User: Which surface of this bacterial DUF1801 domain-containing protein does the nanobody cover?

Target: MQTNPKVDEFMDELEHPLKEELQVVRRIILEANPKMTEDIKWGGPTFSYGKNMATLTVRTKKFVHLFFQEGASIKDNSGLLDGDAEHVRVARFHSMEEVEEKKDDLVAVVEEFVRMQEAE

Starting nanobody: QVQLVETGGGSVQAGDSLTLSCAASERISSFYFMGWYRQVPGKEREPVAALDYRGSSANYADSVEGRFTISRDNAKNTMYLRMSSLKPEDTAVYYCAAYLLTRRGDLLDYWGQGTQVTVSS

Folding the sequences together gives this model.
């Protein structure tokens, strides 16, 4: 797994009670597809394949918050992507246990996003 | 209900400058972030620039970095996009967007109706 030094520096400097959970979610996304890339954009670590998929927002301290700008377009049968906004969806993880419980659902979302980008 | 209204679009020639404004009906410091997006007909909307809630960290698309500057005025509840050295490729409908993160972790998005920017050769 190849990481972006800019994101590594951001995470090293970050003060967050769920920092380990943030790093595990980051790893899950990057390992789900080797073509996924990361950068610091939109207020935090942002993951992309062709287009931005999701951003780890770090303002909220109670849970890991993963923000999908166009999440409504991603097919998700699991309920991981939550919300009823026109475009945006979020995924929330309150503990390492919840990260592990939702890992396969997150991988499926990443794979569906990549499939959507490759279809165009 | 948050309302966003873009102004400042128009037709200009390559090399010109133009400033877009986005007036918000709520305090802009309450948003998690605000930004500008653009859309060319037949293509998907793409991000252009954004500011985080503190107004101190800006991000730009690679295609506009060095030419565009995002800023805000909290007292006027207005965000700006100063566009210089405009190119025909910058022709698009420009949208202001704002994102509110609730205490429960829901993210609500608000969008303006858009303003046309046309850059002629």
């Amino acid at each position: 797994m190849q990481t972006n030094p800019k994101v590594d520096e951001f995470m090293d400097e970050l003060e967050h009670p769920l920092k380990e959970e943030l790093q595990v979610v980051r790893r899950i996304i990057l390992e789900a597809n080797p073509k996924m890339t990361e950068d610091i954009k939109w207020g935090g670590p942002t993951f992309s394949y062709g287009k931005n998929m999701a951003t780890l927002t770090v303002r909220t301290k109670k849970f890991v918050h993963l923000f999908f700008q166009e999440g409504a377009s991603i097919k998700d049968n699991s309920g991981l992507l939550d919300g009823d906004a026109e475009h945006v969806r979020v995924a929330r993880f309150h503990s390492m246990e919840e990260v592990e419980e939702k890992k396969d659902d997150l991988v499926a979302v990443v794979e569906e996003f990549v499939r959507m980008q490759e279809a165009e | 209900q948050v309302q966003l209204v873009e102004t400042g679009g128009g037709s200009v020639q390559a090399g010109d400058s133009l400033t877009l404004s986005c007036a918000a009906s709520e305090r802009i410091s309450s948003f998690y972030f605000m930004g500008w997006y653009r859309q060319v007909p037949g293509k998907e909307r793409e991000p252009v620039a954004a500011l985080d809630y503190r107004g101190s960290s800006a991000n730009y698309a690679d295609s506009v970095e060095g030419r565009f500057t995002i800023s805000r005025d909290n007292a006027k509840n207005t965000m700006y996009l100063r566009m210089s050295s405009l190119k025909p490729e910058d022709t698009a409908v420009y949208y202001c967007a704002a994102y509110l993160l609730t205490r429960r972790g829901d993210l609500l998005d608000y969008w303006g109706q858009g303003t046309q920017v046309t850059v002629s050769s």

Reply: It covers several strands and their neighbouring loops, where the target's hydrophobic Trp42, Phe67 and Val88 lie among charged residues such as Lys41, Glu70 and Arg92. All structures and outcomes here are computed, and none is measured. Numbering runs sequentially along each chain, without an antibody scheme.

User: Will L101S let the binder engage the target more strongly?

Reply: No, predicted binding is weaker. Leu101 in CDR3 rests against target His65, and with serine no reliable pose emerges, perhaps because that nonpolar contact is lost. The starting design remains the current lead.

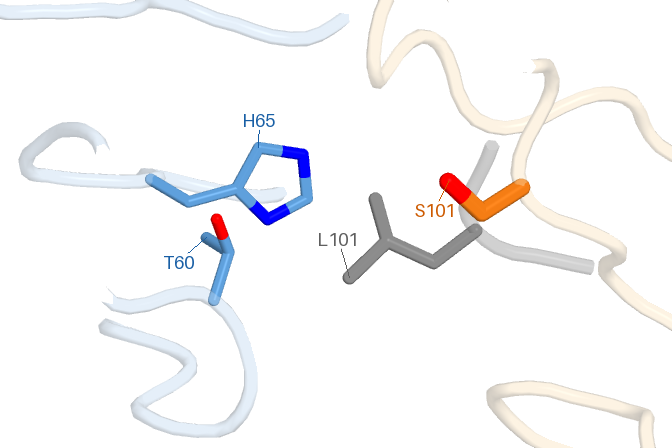
L101S is shown near target Thr60 and His65, with the old side chain gray, the new one orange and target residues blue. These views use one predicted model apiece and draw its polar contacts as dashes; some don't hold up in repeat predictions, and the text doesn't count them.

User: Do L101G and D106G improve the fit?

Reply: No, modelled binding worsens. These CDR3 changes remove both the leucine and Asp106's salt bridge to target Arg92, and the binder's placement becomes uncertain. Glycines may also loosen the loop.

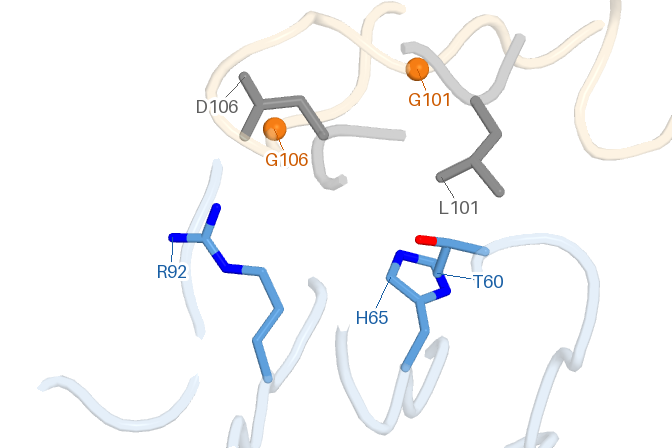
L101G and D106G are shown with target Thr60, His65 and Arg92.

User: Is Y99R affinity-enhancing, affinity-reducing or neutral?

Reply: Strongly affinity-reducing, by prediction. Tyr99 in CDR3 lies against target Phe67 and Val88. Arginine yields no dependable pose, plausibly because its charge suits that hydrophobic patch poorly.

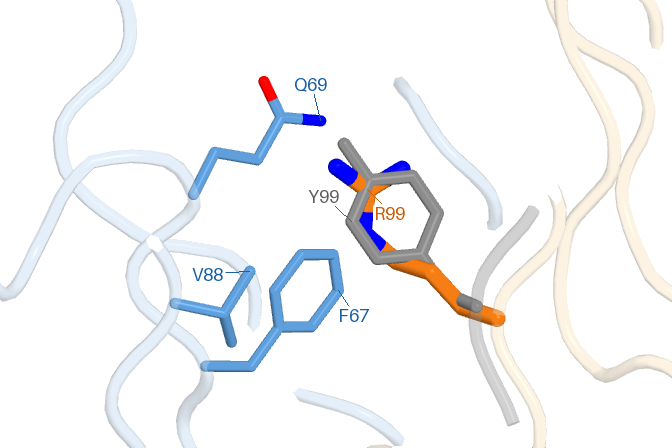
Y99R is shown with target Phe67, Gln69 and Val88.

User: Will N59I with D109Y strengthen engagement?

Reply: No, expected binding is far weaker. Asn59 in CDR2 meets target Lys41, and Asp109 in CDR3 meets target Val88. Both become more hydrophobic, but the variant has no clear pose, and their effects cannot be separated.

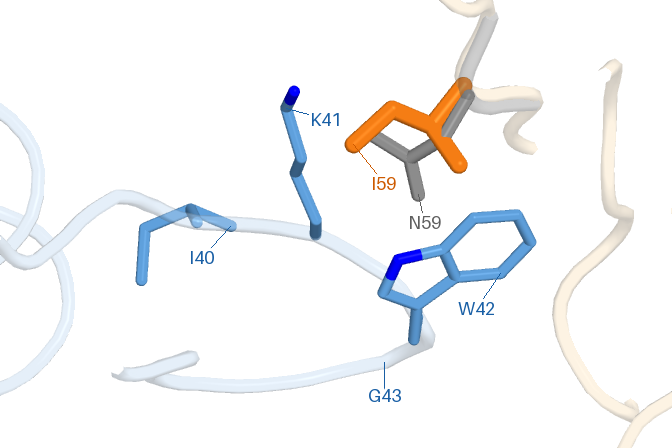
N59I is overlaid on the earlier pose, near target Lys41 and Trp42.

User: Does F33M improve complementarity?

Reply: Yes, predicted binding improves, making this the current lead. Methionine in CDR1 keeps phenylalanine's contacts with target Trp42 and Phe67 and adds Gln69, perhaps because a flexible chain fits better than a rigid ring. Binder Tyr32 gains a hydrogen bond to target Trp42's backbone, while binder Pro47 loses touch with that residue.

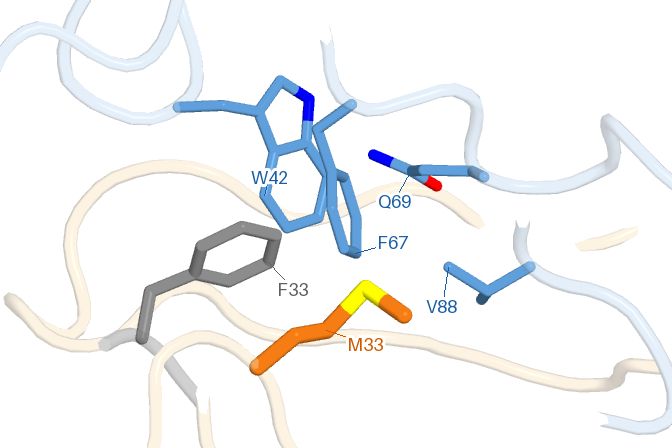
F33M is shown with target Trp42, Phe67 and Gln69.

User: How would you classify D52R with Y99N?

Reply: It sharply reduces predicted affinity. In the current lead, Asp52 in CDR2 touches target Trp42, and binder Tyr99 touches target Val88. Either the charge reversal or the lost ring could explain why no convincing complex forms.

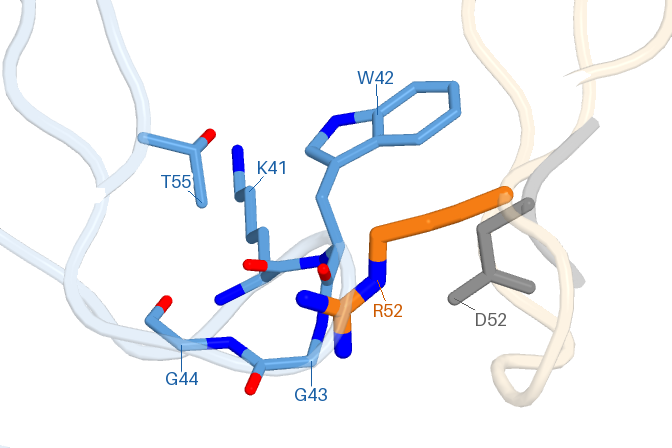
D52R is overlaid on the earlier pose, near target Lys41, Trp42 and Thr55.

User: Will M33S with R104Q give a firmer hold?

Reply: No, the modelled hold is weaker. Binder Ser33 still reaches target Trp42 but loses Phe67 and Gln69. In CDR3, Gln104 keeps arginine's backbone hydrogen bond to target Arg92. That points toward the short serine, though neither change is tested alone.

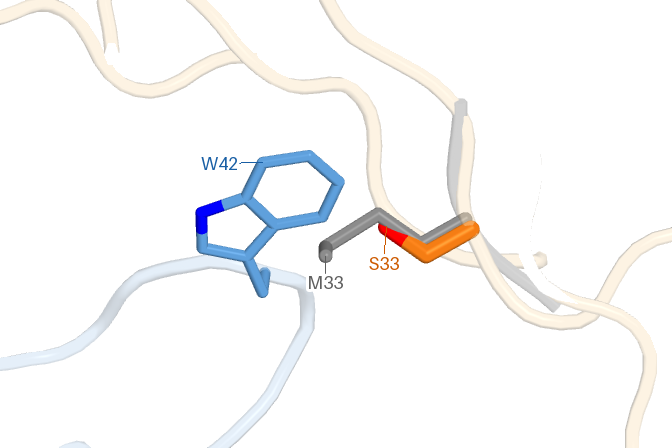
M33S is shown by target Trp42, with the old binder overlaid on the new pose.

User: Does Y99N alone improve the interface?

Reply: No, computed binding worsens greatly. The ring that meets target Val88 is gone, and the pose is unresolved. Since arginine also fares badly here, the position seems to need aromatic bulk.

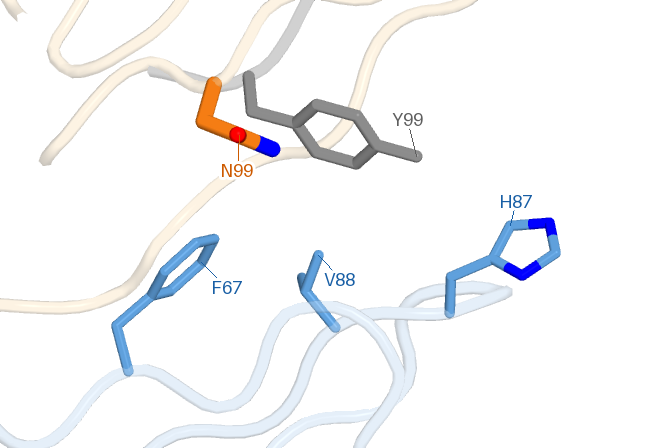
Y99N is shown with target Phe67, His87 and Val88.

User: Does A50D raise affinity, lower it or leave it unchanged?

Reply: It lowers predicted affinity. Ala50 in CDR2 only grazes target Trp42, whereas aspartate presses against it and forms a hydrogen bond. However, binder Met33 loses target Phe67. That loss, or the cost of stripping water from a charge, may outweigh the new bond.

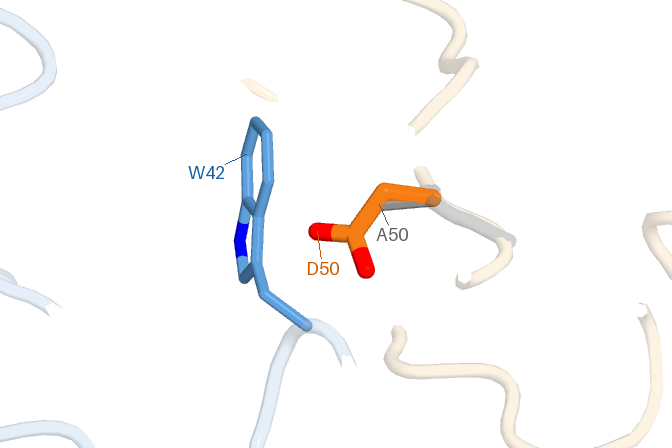
A50D is shown by target Trp42, with the old binder overlaid on the new pose.

User: Will N59D with L107I bind more strongly?

Reply: Yes, by prediction, and this becomes the current lead. In CDR3, Ile107 retains leucine's contacts with target Phe67 and Val88 and adds His65 and Val90, so its branching may suit these strands. Binder Asp59 stays against target Trp42, meets Lys41, and trades a hydrogen bond with Gln69 for one with Trp42's backbone. Either change could be responsible.

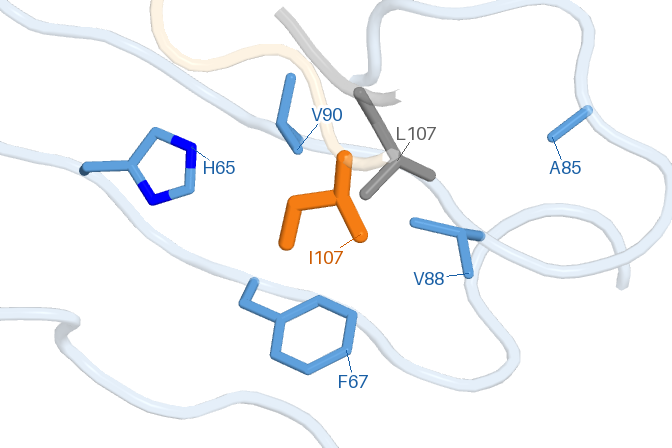
L107I is shown with target His65, Phe67, Val88 and Val90.

User: Does A58T make the surfaces match better?

Reply: Yes, modelled binding improves greatly, and the variant becomes the current lead. Ala58 in CDR2 has no lasting contact, while Thr58 makes a backbone hydrogen bond to target Lys41.

The binder also shifts. Its Met33 meets target Gln69, its framework Arg45 forms a salt bridge with target Glu86, and its Tyr37 leaves target Gln69 for His87. Binder Asp59 gives up its packing against target Lys41 and its bond to Trp42's backbone. The benefit may come from this wider reseating.

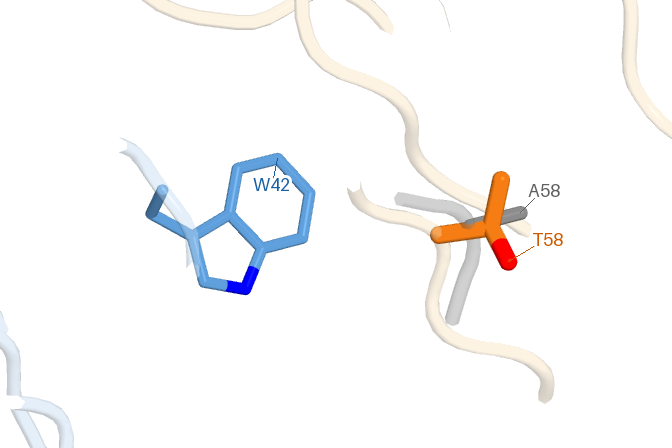
A58T is shown by target Trp42, with the old binder overlaid on the new pose.

User: Where does L51T with G105N fall on affinity?

Reply: It is predicted to be strongly affinity-reducing. Position 51 in CDR2 loses its faint touch on target Trp42. In CDR3, Asn105 keeps glycine's backbone bonds to target His65 and Arg92, adding a hydrogen bond to Thr60 and contact with Phe63. Despite further gains elsewhere, the binder's framework loses contacts with target Glu70, Glu86 and His87, which may matter more.

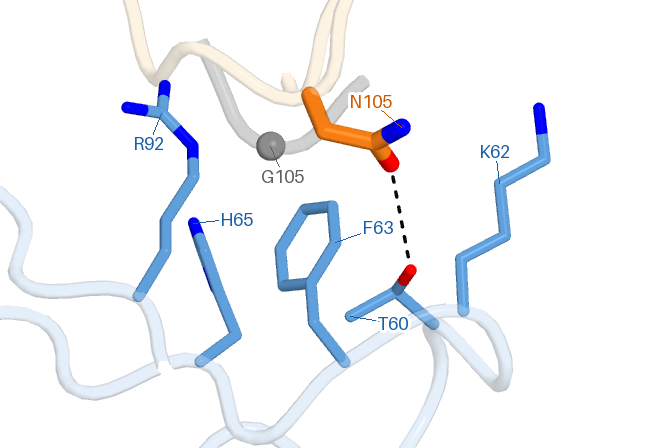
G105N is shown with target Thr60, Phe63, His65 and Arg92.

User: Will L51W with S57W tighten binding?

Reply: No, expected binding is weaker. Ser57 in CDR2 sits against target Trp42 and hydrogen-bonds to its backbone. Tryptophan there meets target Ile40 instead, while binder Trp51 finds no stable partner. The pose moves and binder Tyr32 also loses its bond to target Trp42, suggesting that the added bulk fits poorly.

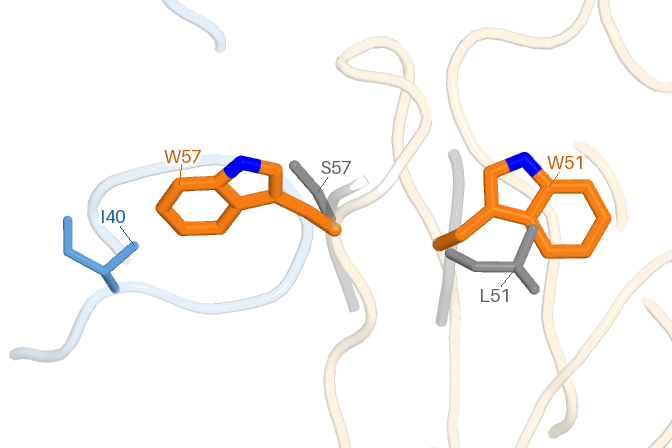
S57W and L51W are shown with target Ile40, the old binder overlaid on the new pose.

User: Do Y32W and S57H improve complementarity?

Reply: No, computed binding is far worse. In CDR1, Trp32 keeps tyrosine's contacts with target Thr57 and Phe67 but lacks its bond to Trp42's backbone, and binder His57 makes no persistent contact. The binder shifts, exchanging a salt bridge to target Glu86 for one to Lys51. Losing the grip on target Trp42's backbone is a plausible cause.

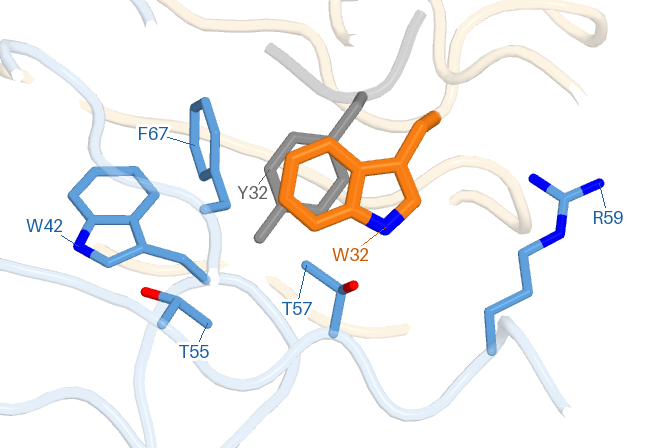
Y32W is shown with target Trp42, Thr57 and Phe67.

User: Is Y32R with D59N enhancing, reducing or neutral?

Reply: It enhances predicted affinity and becomes the current lead. Binder Arg32, a long hydrogen-bond donor, keeps the bond to target Trp42's backbone and the Phe67 contact, but loses Thr57. Binder Asn59 holds target Trp42 and Gln69 as aspartate does in the previous lead, without its salt bridge to Lys41.

Binder Asp109 and Trp111 gain contacts with target Glu86, while backbone bonds from binder Thr58 to target Lys41 and binder Gly105 to target Arg92 disappear. These mixed contacts do not clearly explain the gain.

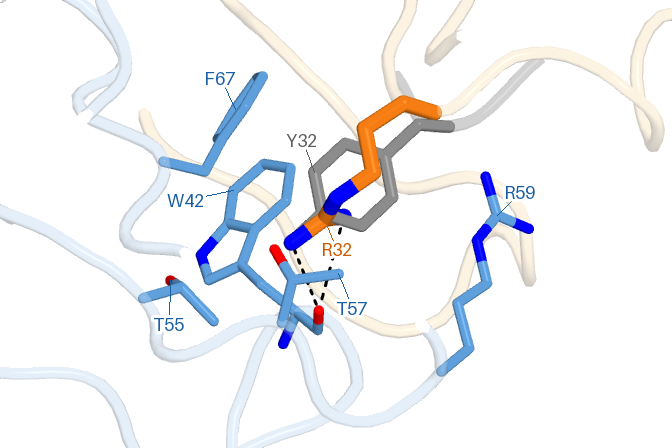
Y32R is shown with target Trp42, Thr57 and Phe67.

User: Will M33E with D52V engage the target more strongly?

Reply: No, far less strongly by prediction. Binder Met33 nestles among target Trp42, Phe67 and Gln69, and binder Asp52 also meets that tryptophan. The variant has no trustworthy pose. A charge among aromatic rings is probably costly, though valine may contribute too.

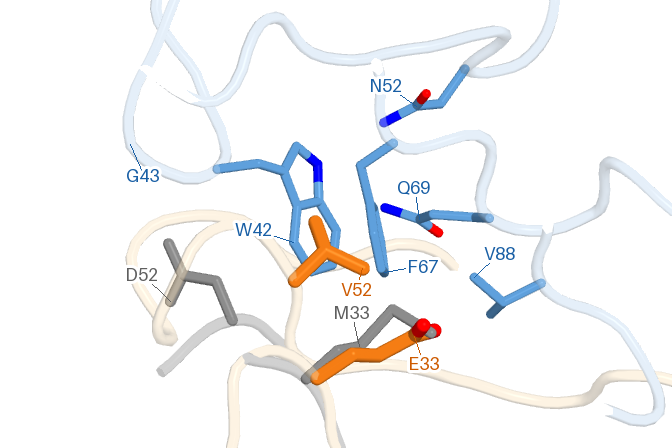
M33E and D52V are overlaid on the earlier pose, near target Trp42, Phe67 and Gln69.

User: Does L51Y improve the fit?

Reply: No, modelled binding worsens greatly, with no well-defined pose. Binder Leu51 only brushes target Trp42, so contacts do not explain this. Leucine may support the shape of CDR2, consistent with the setbacks in the variants carrying threonine or tryptophan here.

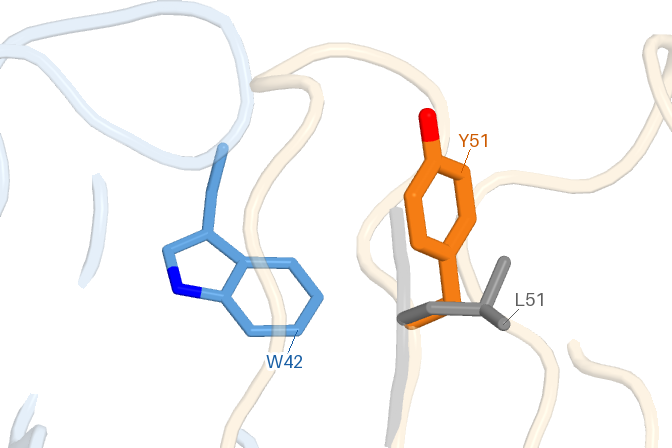
L51Y is overlaid on the earlier pose, near target Trp42.

User: Which design comes out best overall?

Reply: The one carrying Y32R, F33M, A58T and L107I, with position 59 back to asparagine. Its predicted binding is far better than the starting design's, and its interface is modelled with confidence.

Final nanobody: QVQLVETGGGSVQAGDSLTLSCAASERISSFRMMGWYRQVPGKEREPVAALDYRGSSTNYADSVEGRFTISRDNAKNTMYLRMSSLKPEDTAVYYCAAYLLTRRGDILDYWGQGTQVTVSS

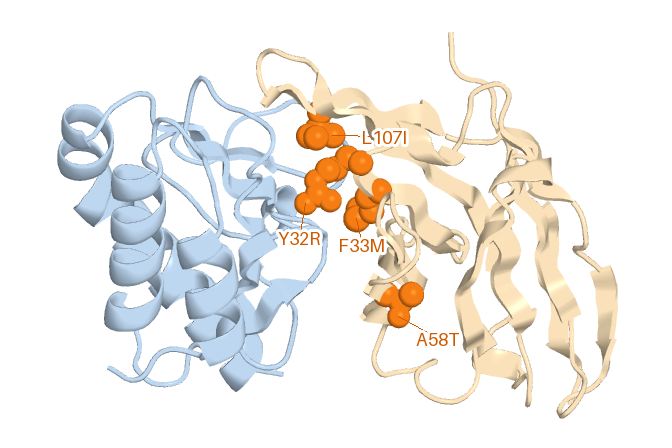
The final complex shows the target in pale blue and the binder in pale orange, with side chains that differ from the start as orange spheres.

User: What does this target want from a binder?

Reply: The predictions favor hydrophobic cover for target Trp42, Phe67, Val88 and Val90, supplied by the binder's flexible Met33, aromatic Tyr99 and branched Ile107. They also favor hydrogen-bonding side chains, the binder's long Arg32 and small Ser57, that reach target Trp42's backbone. Around this core, binder Arg45 and Asp106 pair with target Glu86 and Arg92 respectively, and threonine at binder position 58 appears to help seating.

They disfavor replacing binder Leu51, Tyr99 or Leu101, or putting an acid at position 50. On the weaker evidence of paired changes, they also disfavor a tiny or charged residue at 33 and a bulky ring at 57. An extra hydrogen bond does not guarantee better predicted binding when existing contacts are lost with it.